# Mutating a minibinder against a NIPSNAP domain-containing protein

The target is a NIPSNAP domain-containing protein from a Chloroflexota bacterium.

Target sequence: MAIVHRRTFFGKPGEGDKIIALLKQGEKLFIKFGMKYKARILSDYNSGRTDRIIWEWEVSSLGQLDADMEKAMKDPKAGAEFGAWFGKLTPLITHAEVDNLAVK

Starting binder, the first template: DDDDRDRDDDRLDRLINQIYAEIFLIFFSGNYRLVQIEVRRPDDDSLVFDVRFRIRDDDRDTDLEFVVTAVPDDDDERVVFEERVR

Modelled complex:
């Protein structure tokens, strides 16, 4: 029933702390527009994957994520704020990945 | 004259943020991987942007590449991505 929606951000060298700070800001931004989920931000601990940052959300379905974002974007300020936030994040990373994991 | 830039800068920032918001929505709406985003303004005297971004669609195990022009709509409230001929 529960799904962990995980996004992994692969940071450019030395950018991991900036990515973490932006993801914390992004989490507040999502909550501001009604998208509050059980979430966590994870960074590498002694495994040599420096500047790789993981952001996980627990959701009831992927359709719920899409519906929540569609509702959020009815406020024209959401586009401006998500856009500004995303524009700050993308130069810090080389790429990002998504995984959807079923909670058993 | 320098202060006239404040209104132009605000409009430019709004349009740039809208470009990133449109790209964000594409990535957020599915199981996409973000591979690359490049947003360029080839002419400082216009509000036309060259946008290149590449995503991986994990459901179809394919890469999708978008090379588009982002232009303001008639009301300057949004940008519209126009498909570019190769």
């Amino acid at each position: 029933m529960a799904i962990v929606h995980r996004r992994t951000f692969f940071g450019k060298p030395g950018e991991g702390d900036k990515i973490i700070a932006l993801l914390k800001q992004g989490e507040k931004l999502f909550i501001k527009f009604g998208m509050k989920y059980k979430a966590r931000i994870l960074s590498d601990y002694n495994s040599g994957r420096t500047d790789r940052i993981i952001w996980e959300w627990e959701v009831s379905s992927l359709g719920q994520l899409d519906a929540d974002m569609e509702k959020a974007m009815k406020d024209p300020k959401a586009g401006a704020e998500f856009g500004a936030w995303f524009g700050k994040l993308t130069p810090l990373i080389t790429h990002a990945e998504v995984d959807n994991l079923a909670v058993k | 004259d320098d202060d006239d830039r404040d209104r132009d800068d605000d409009r430019l920032d709004r349009l740039i943020n809208q470009i990133y918001a449109e790209i964000f929505l594409i990535f957020f709406s599915g199981n996409y991987r973000l591979v690359q985003i490049e947003v360029r303004r080839p002419d400082d005297d216009s509000l036309v942007f060259d946008v290149r971004f590449r995503i991986r669609d994990d459901d179809r195990d394919t890469d999708l590449e978008f090379v588009v022009t982002a232009v303001p709509d008639d009301d300057d409230e949004r940008v519209v991505f126009e498909e570019r001929v190769r």

All structures and binding outcomes here are computed, not measured.

## A21F and F24Q

On the binder's first helix, Ala21 touches target Gly79, and Phe24 sits among target Phe30, Met69, Phe82, Trp85 and Phe86. The mutant is predicted to perform worse than the template. It cannot be docked reliably; glutamine may be too polar for that pocket, or phenylalanine too bulky at 21.

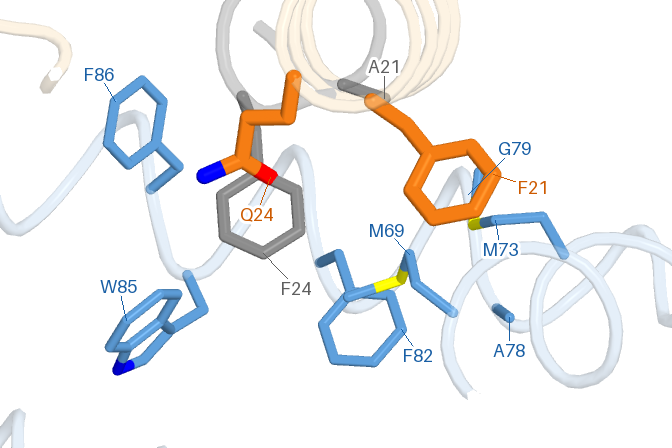
A21F and F24Q laid onto the template's pose near target Met69, Gly79 and Phe82, with old side chains gray, new ones orange and target residues blue. These views use one predicted model apiece and draw its polar contacts as dashes; the discussion ignores those that don't recur across predictions.

## Y20I and F28W

Binder Tyr20 covers target Gly83, Phe86 and Gly87, while binder Phe28 meets target Phe30, Met35, Trp57, Leu65 and Met69. This mutant is modelled to engage the target less tightly. Its placement is uncertain, perhaps because tryptophan overfills the pocket.

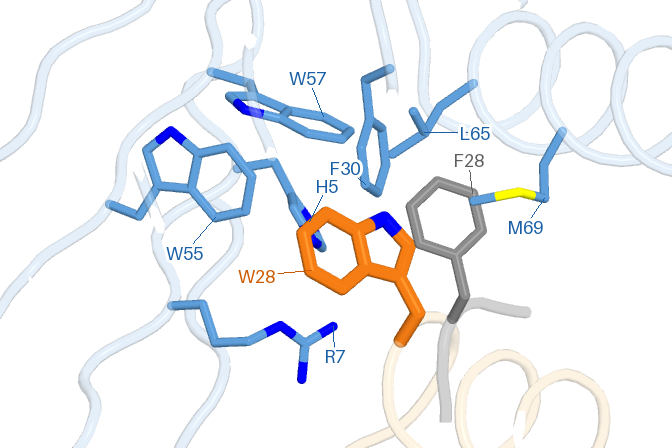
F28W near target Phe30, Trp57, Leu65 and Met69.

## Y20V and F24L

Both binder rings, Tyr20 and Phe24, touch target Phe86. Replacing them would seem to leave predicted affinity lower. No dependable binding mode emerges, and the smaller side chains may cover too little hydrophobic surface.

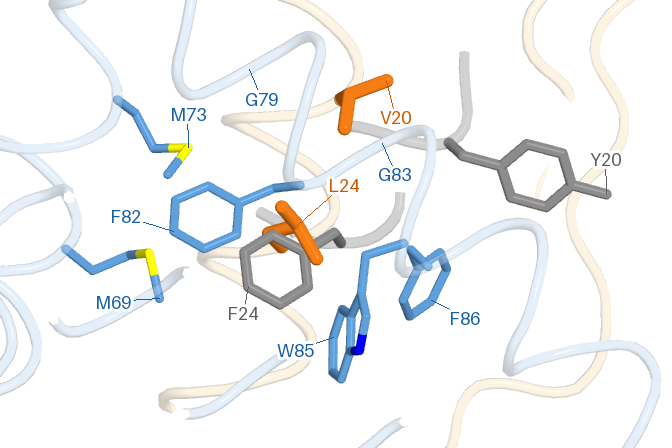
Y20V and F24L near target Phe82, Gly83, Trp85 and Phe86.

## F24Y and I37Q

Binder Phe24 fills the aromatic pocket, and Ile37, on the first strand, touches target Phe86 and Thr90. With these mutations, computed affinity decreases. The complex is again uncertain; both add polar groups at greasy contacts, which may be costly.

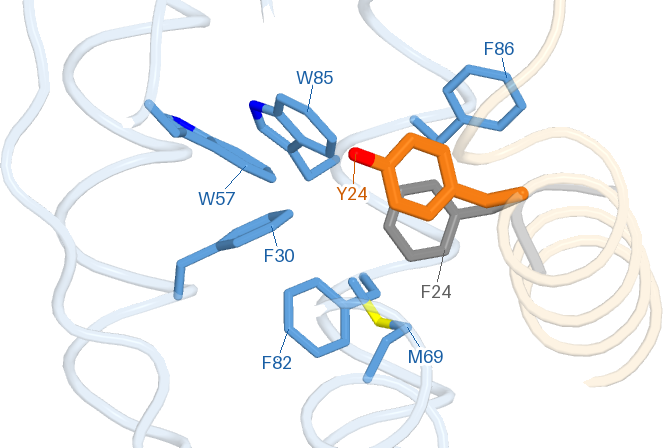
F24Y near target Phe30, Phe82, Trp85 and Phe86.

## F24E and L25F

Beside binder Phe24 and its pocket, Leu25 lies against target Met69 and Met73. The pair is expected to lower affinity. No trustworthy pose is found, plausibly because burying a carboxylate is unfavorable. The starting binder remains the template.

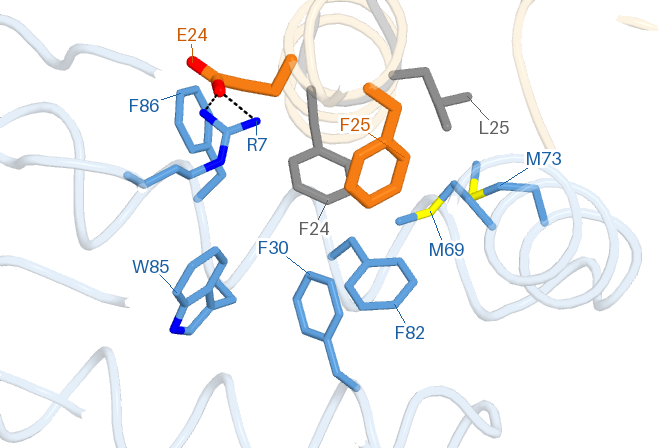
F24E and L25F near target Met69, Met73, Phe82 and Trp85.

## F28M and S29R

Binder Phe28 occupies the pocket by target Trp57, and loop residue Ser29 grazes target Asp66. The mutant's predicted performance is on a par with the template, which stays. Met28 keeps target Phe30, Trp57 and Met69, apparently enough hydrophobic contact, while Arg29 only brushes Asp66.

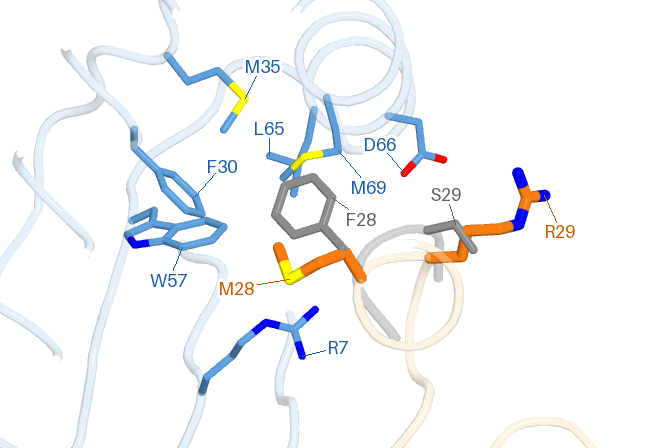
F28M and S29R near target Phe30, Trp57, Asp66 and Met69.

## N17D and L25Y

Binder Asn17 rests on target Gly83 and Ala84, and Leu25 on target Met69 and Met73. The mutant is predicted to bind about as tightly as the template and is not kept. Both new residues retain those contacts, which may explain the tie.

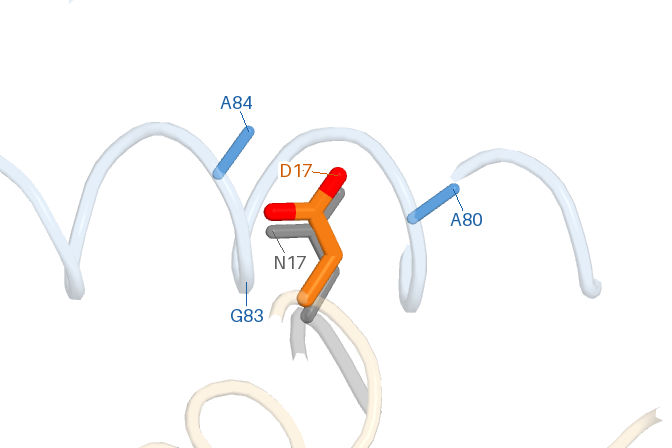
N17D near target Ala80, Gly83 and Ala84.

## R33D

Arg33, on the binder's first strand, forms a salt bridge with target Glu97. It would seem that R33D leaves predicted affinity higher, and it becomes the template. Asp33 sits near the like-charged Glu97 but hydrogen-bonds to the backbone of target Val98, as binder Arg56 now does. Binder Phe27 gains target Phe9, and Phe28 a backbone hydrogen bond to target Arg7, though Ile37 loses target Phe86. This reseating may outweigh the lost bridge.

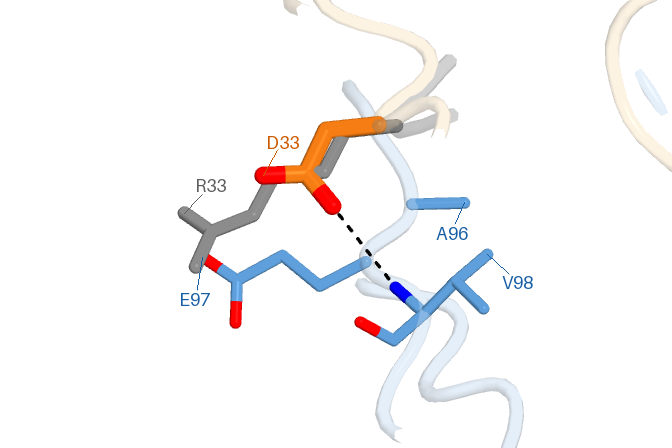
R33D beside target Ala96, Glu97 and Val98.

## F27E and I37P

Binder Phe27 touches target Arg7, Phe9, Phe86, Ala96 and Val98, and its backbone hydrogen-bonds to Arg7; binder Ile37 touches target Thr90. With both replaced, modelled affinity decreases. Glu27 makes only a salt bridge to Arg7, probably a poor trade for the packing. Pro37 still meets Thr90 but may strain its strand.

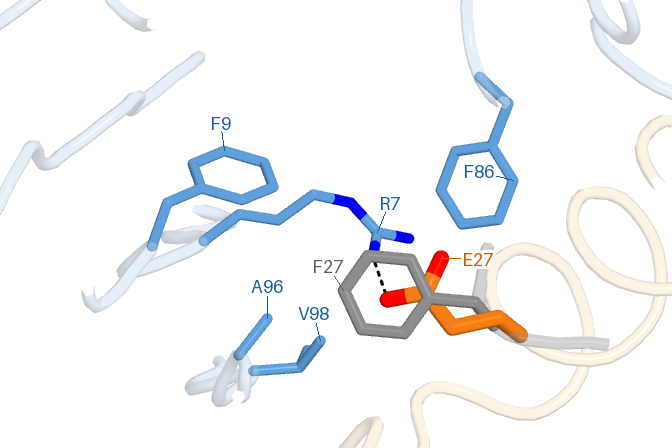
F27E near target Arg7, Phe9, Phe86 and Val98.

## A21G

Binder Ala21 rests on target Gly79. A21G is expected to leave affinity essentially intact and is not adopted. Glycine only skims target Met73, Gly79 and Gly83, suggesting the methyl group contributes little.

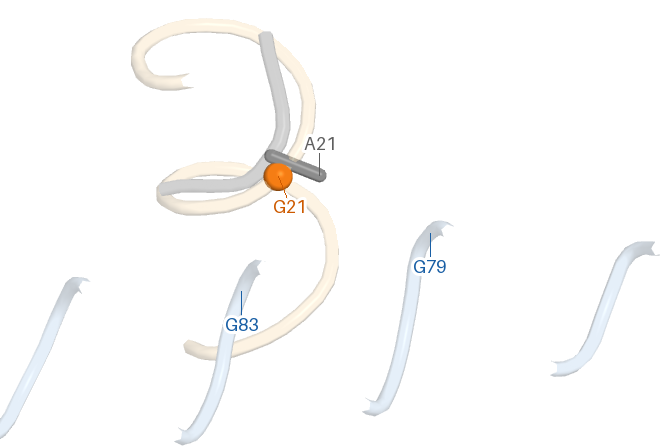
A21G opposite target Gly79 and Gly83.

## F27L and R56K

Binder Phe27 spans the patch around target Phe9 and Phe86. Arg56, on the binder's second strand, bonds to the backbone of target Val98 and pairs with target Asp99. The mutant is computed to perform about like the template, which stands. Leu27 keeps Phe86 and the Arg7 hydrogen bond, and Lys56 keeps the Val98 bond without the salt bridge. These remaining contacts seem sufficient.

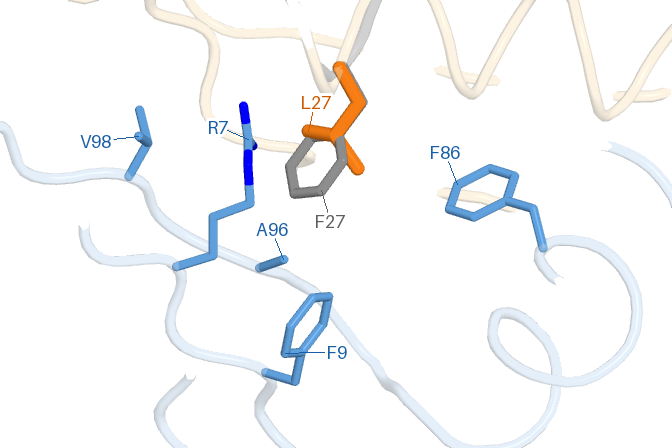
F27L near target Arg7, Phe9 and Phe86.

## N17R and L34Y

Binder Asn17 touches target Ala84, and Leu34 pairs backbone to backbone with target Ala96. The mutant is predicted to engage the target far less tightly. Arg17 only skims the target helix, and Tyr34 loses the pairing, merely grazing target Val98. Binder Asp33 also leaves Glu97, and Phe28 loses its Arg7 bond. The strand may be displaced, though either mutation could be responsible.

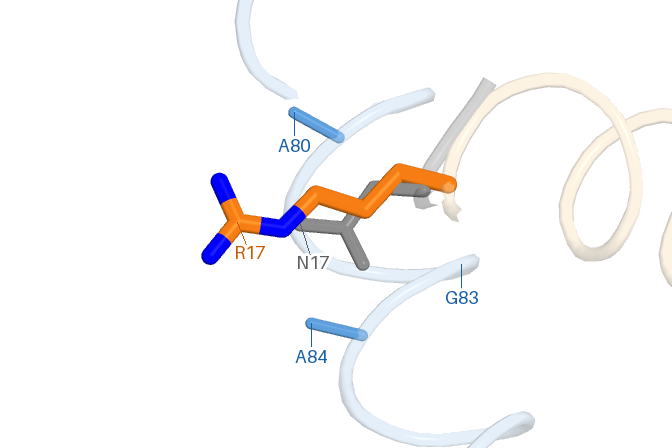
N17R near target Ala80, Gly83 and Ala84.

## F28M and G30P

Binder Phe28 fills the Trp57 pocket, while loop residue Gly30 lightly contacts target Arg7 and Val98. The pair would seem to raise predicted affinity and is carried forward. Met28 gives up target Met35 and Leu65. Pro30 meets target Leu62 and Asp66, and its backbone takes over from binder Asn31 in bonding to target Asn100. Binder Ser29 gains a backbone bond to Arg7. Proline may stiffen the loop usefully, but it is not tested alone.

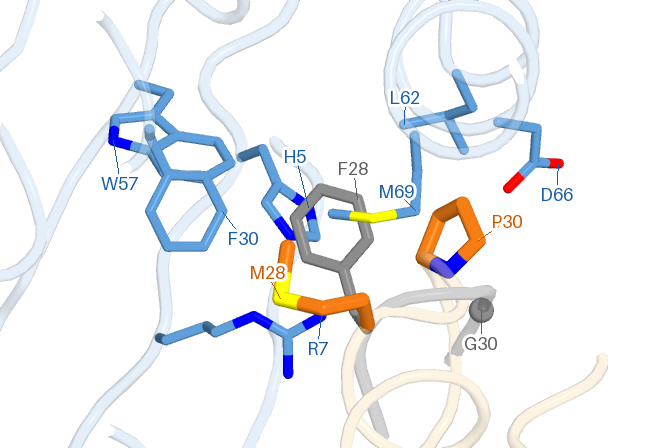
F28M and G30P near target Arg7, Trp57, Leu62 and Asp66.

## M28F and Y32A

Binder Met28 touches target Phe30, Trp57 and Met69, and Tyr32, on the first strand, brushes target Arg7 and Val98. After these mutations, computed affinity roughly holds, and the template is unchanged. Phe28 regains Met35 and Leu65, and Ala32 keeps the light contacts, but binder Pro30 loses Asp66 and Arg56 its salt bridge. Either residue appears to suit position 28.

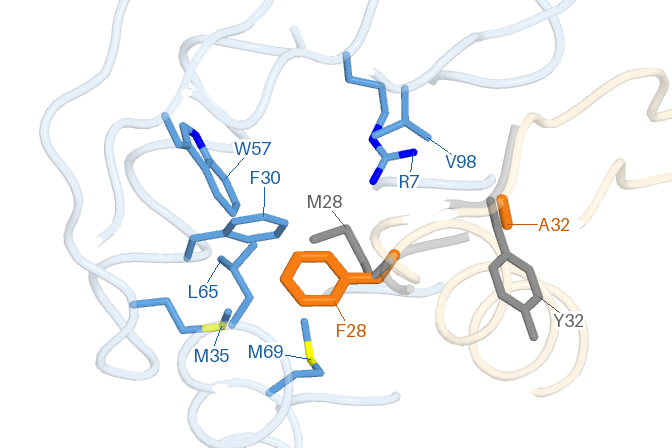
M28F and Y32A near target Arg7, Met35, Trp57 and Val98.

## Y32I

Binder Tyr32 has only glancing contact with target Arg7 and Val98. Y32I is expected to lower affinity sharply. Ile32 makes no stable contact, and binder Arg56 loses both target Val98 and Asp99. Since alanine was tolerated alongside M28F, the trouble may be isoleucine's branched shape rather than the missing ring.

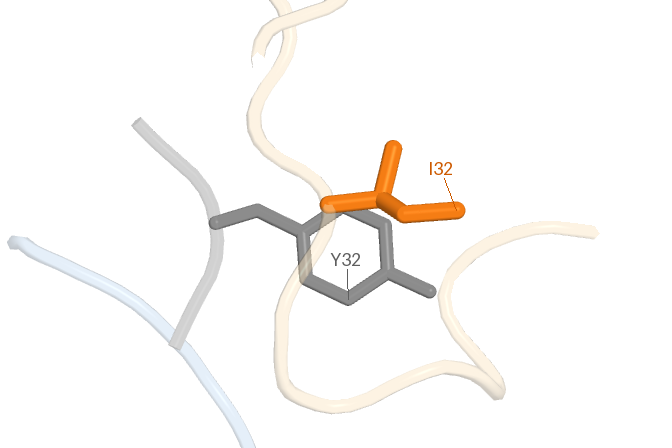
Y32I with the old binder laid onto the new pose, and no target residue close enough to draw.

## L25Y and L47A

Binder Leu25 touches target Met69 and Met73, while Leu47, on the second strand, has no lasting target contact. The mutant is predicted to outperform the template and replaces it. Tyr25 meets the same methionines, and Ala47 stays out of contact. Binder Asn17 now touches target Gly83 and hydrogen-bonds to the backbone of Ala80 and Ala84. The helix may sit better, but neither mutation can be credited alone, and L25Y was neutral alongside N17D.

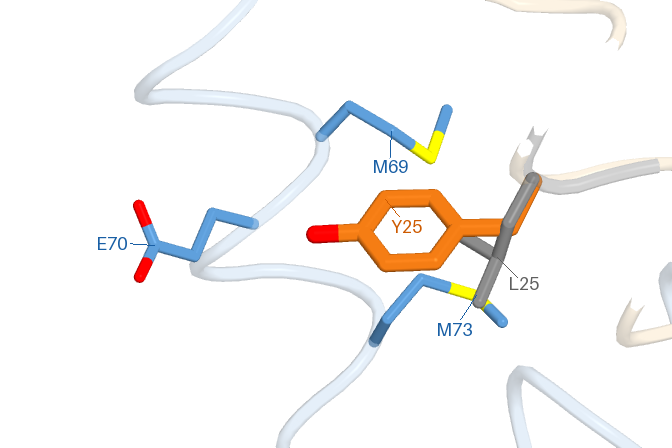
L25Y near target Met69, Glu70 and Met73.

## Y20N

Binder Tyr20 lies over target Gly83, Phe86 and Gly87. The mutant is modelled to bind about as tightly as the template, which is retained. Asn20 keeps only Gly83, so the ring looks dispensable here, and the earlier losses with Y20I and Y20V may stem from their partner mutations.

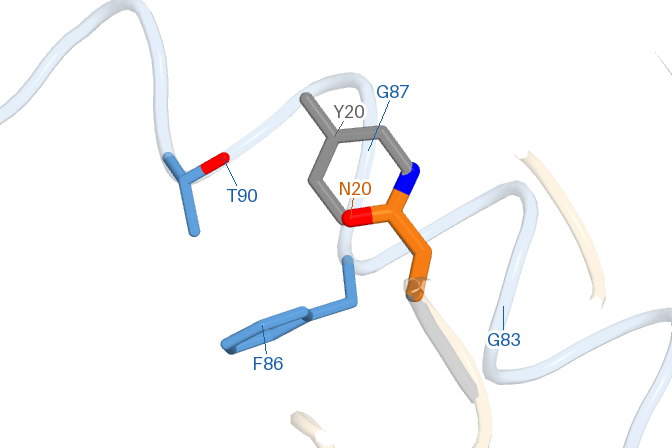
Y20N near target Gly83, Phe86 and Gly87.

## N17D

Binder Asn17 hydrogen-bonds to the backbone of target Ala80 and Ala84. N17D would seem to leave predicted affinity about where it was, and is not kept. Asp17 loses both bonds and only grazes target Gly83 and Ala84, so those bonds probably do not explain the template's latest gain.

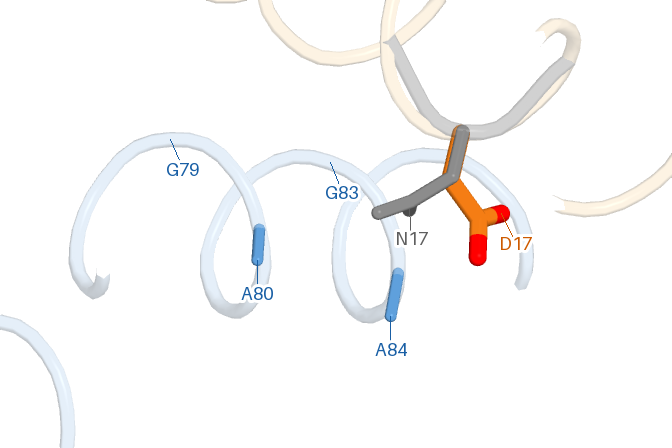
N17D near target Ala80, Gly83 and Ala84.

## A21K and I23V

Binder Ala21 touches target Gly79, and Ile23 touches target Phe86. With both mutated, computed affinity roughly holds, and the template stays. Lys21 also reaches target Met73, Val23 keeps Phe86, and binder Asn17 loses its Ala84 bond. Both positions appear to allow some change in size.

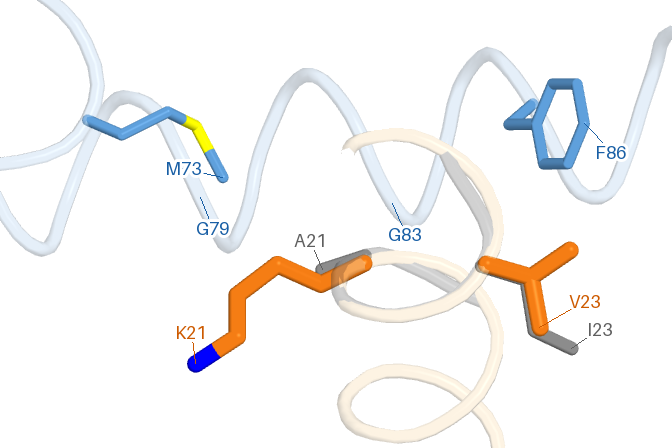
A21K and I23V near target Met73, Gly79 and Phe86.

## The final design and what the target wants

The best design carries L25Y, F28M, G30P, R33D and L47A. It is predicted to bind far better than the starting binder, with a confidently modelled interface.

Final sequence: DDDDRDRDDDRLDRLINQIYAEIFYIFMSPNYDLVQIEVRRPDDDSAVFDVRFRIRDDDRDTDLEFVVTAVPDDDDERVVFEERVR

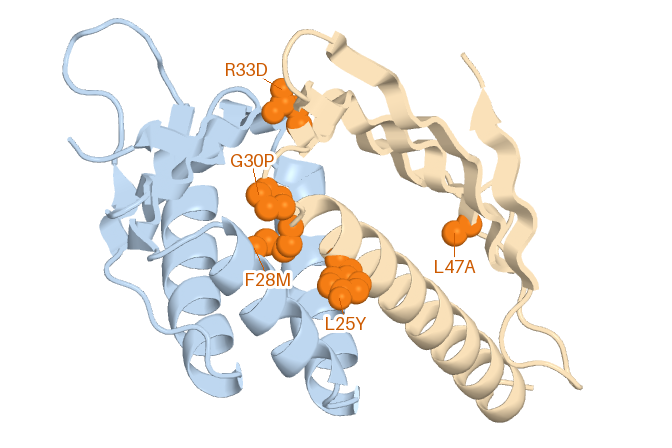
The final complex, with the target pale blue, the binder pale orange and side chains that differ from the start as orange spheres.

The predictions favor a hydrophobic helix face. Binder position 24 takes phenylalanine among target Phe30, Met69, Phe82, Trp85 and Phe86; every replacement fared worse, though each came with a second mutation. Position 28 suits methionine or phenylalanine against target Trp57, position 27 phenylalanine or leucine against Phe86, and position 25 tyrosine or leucine against Met69 and Met73. Positions 17, 20, 21 and 23 tolerate some variation.

Beyond the helix, the predictions favor hydrogen bonds involving the main chain: binder residues 27 to 29 with target Arg7, Pro30 with Asn100, Leu34 with Ala96, and Asp33 and Arg56 with Val98. At 33, aspartate is preferred to arginine despite the neighboring target Glu97.

They disfavor isoleucine at binder position 32. Less certainly, since these came in pairs, they also disfavor polar residues at 24, glutamate at 27, tryptophan at 28, glutamine or proline at 37, and Arg17 with Tyr34.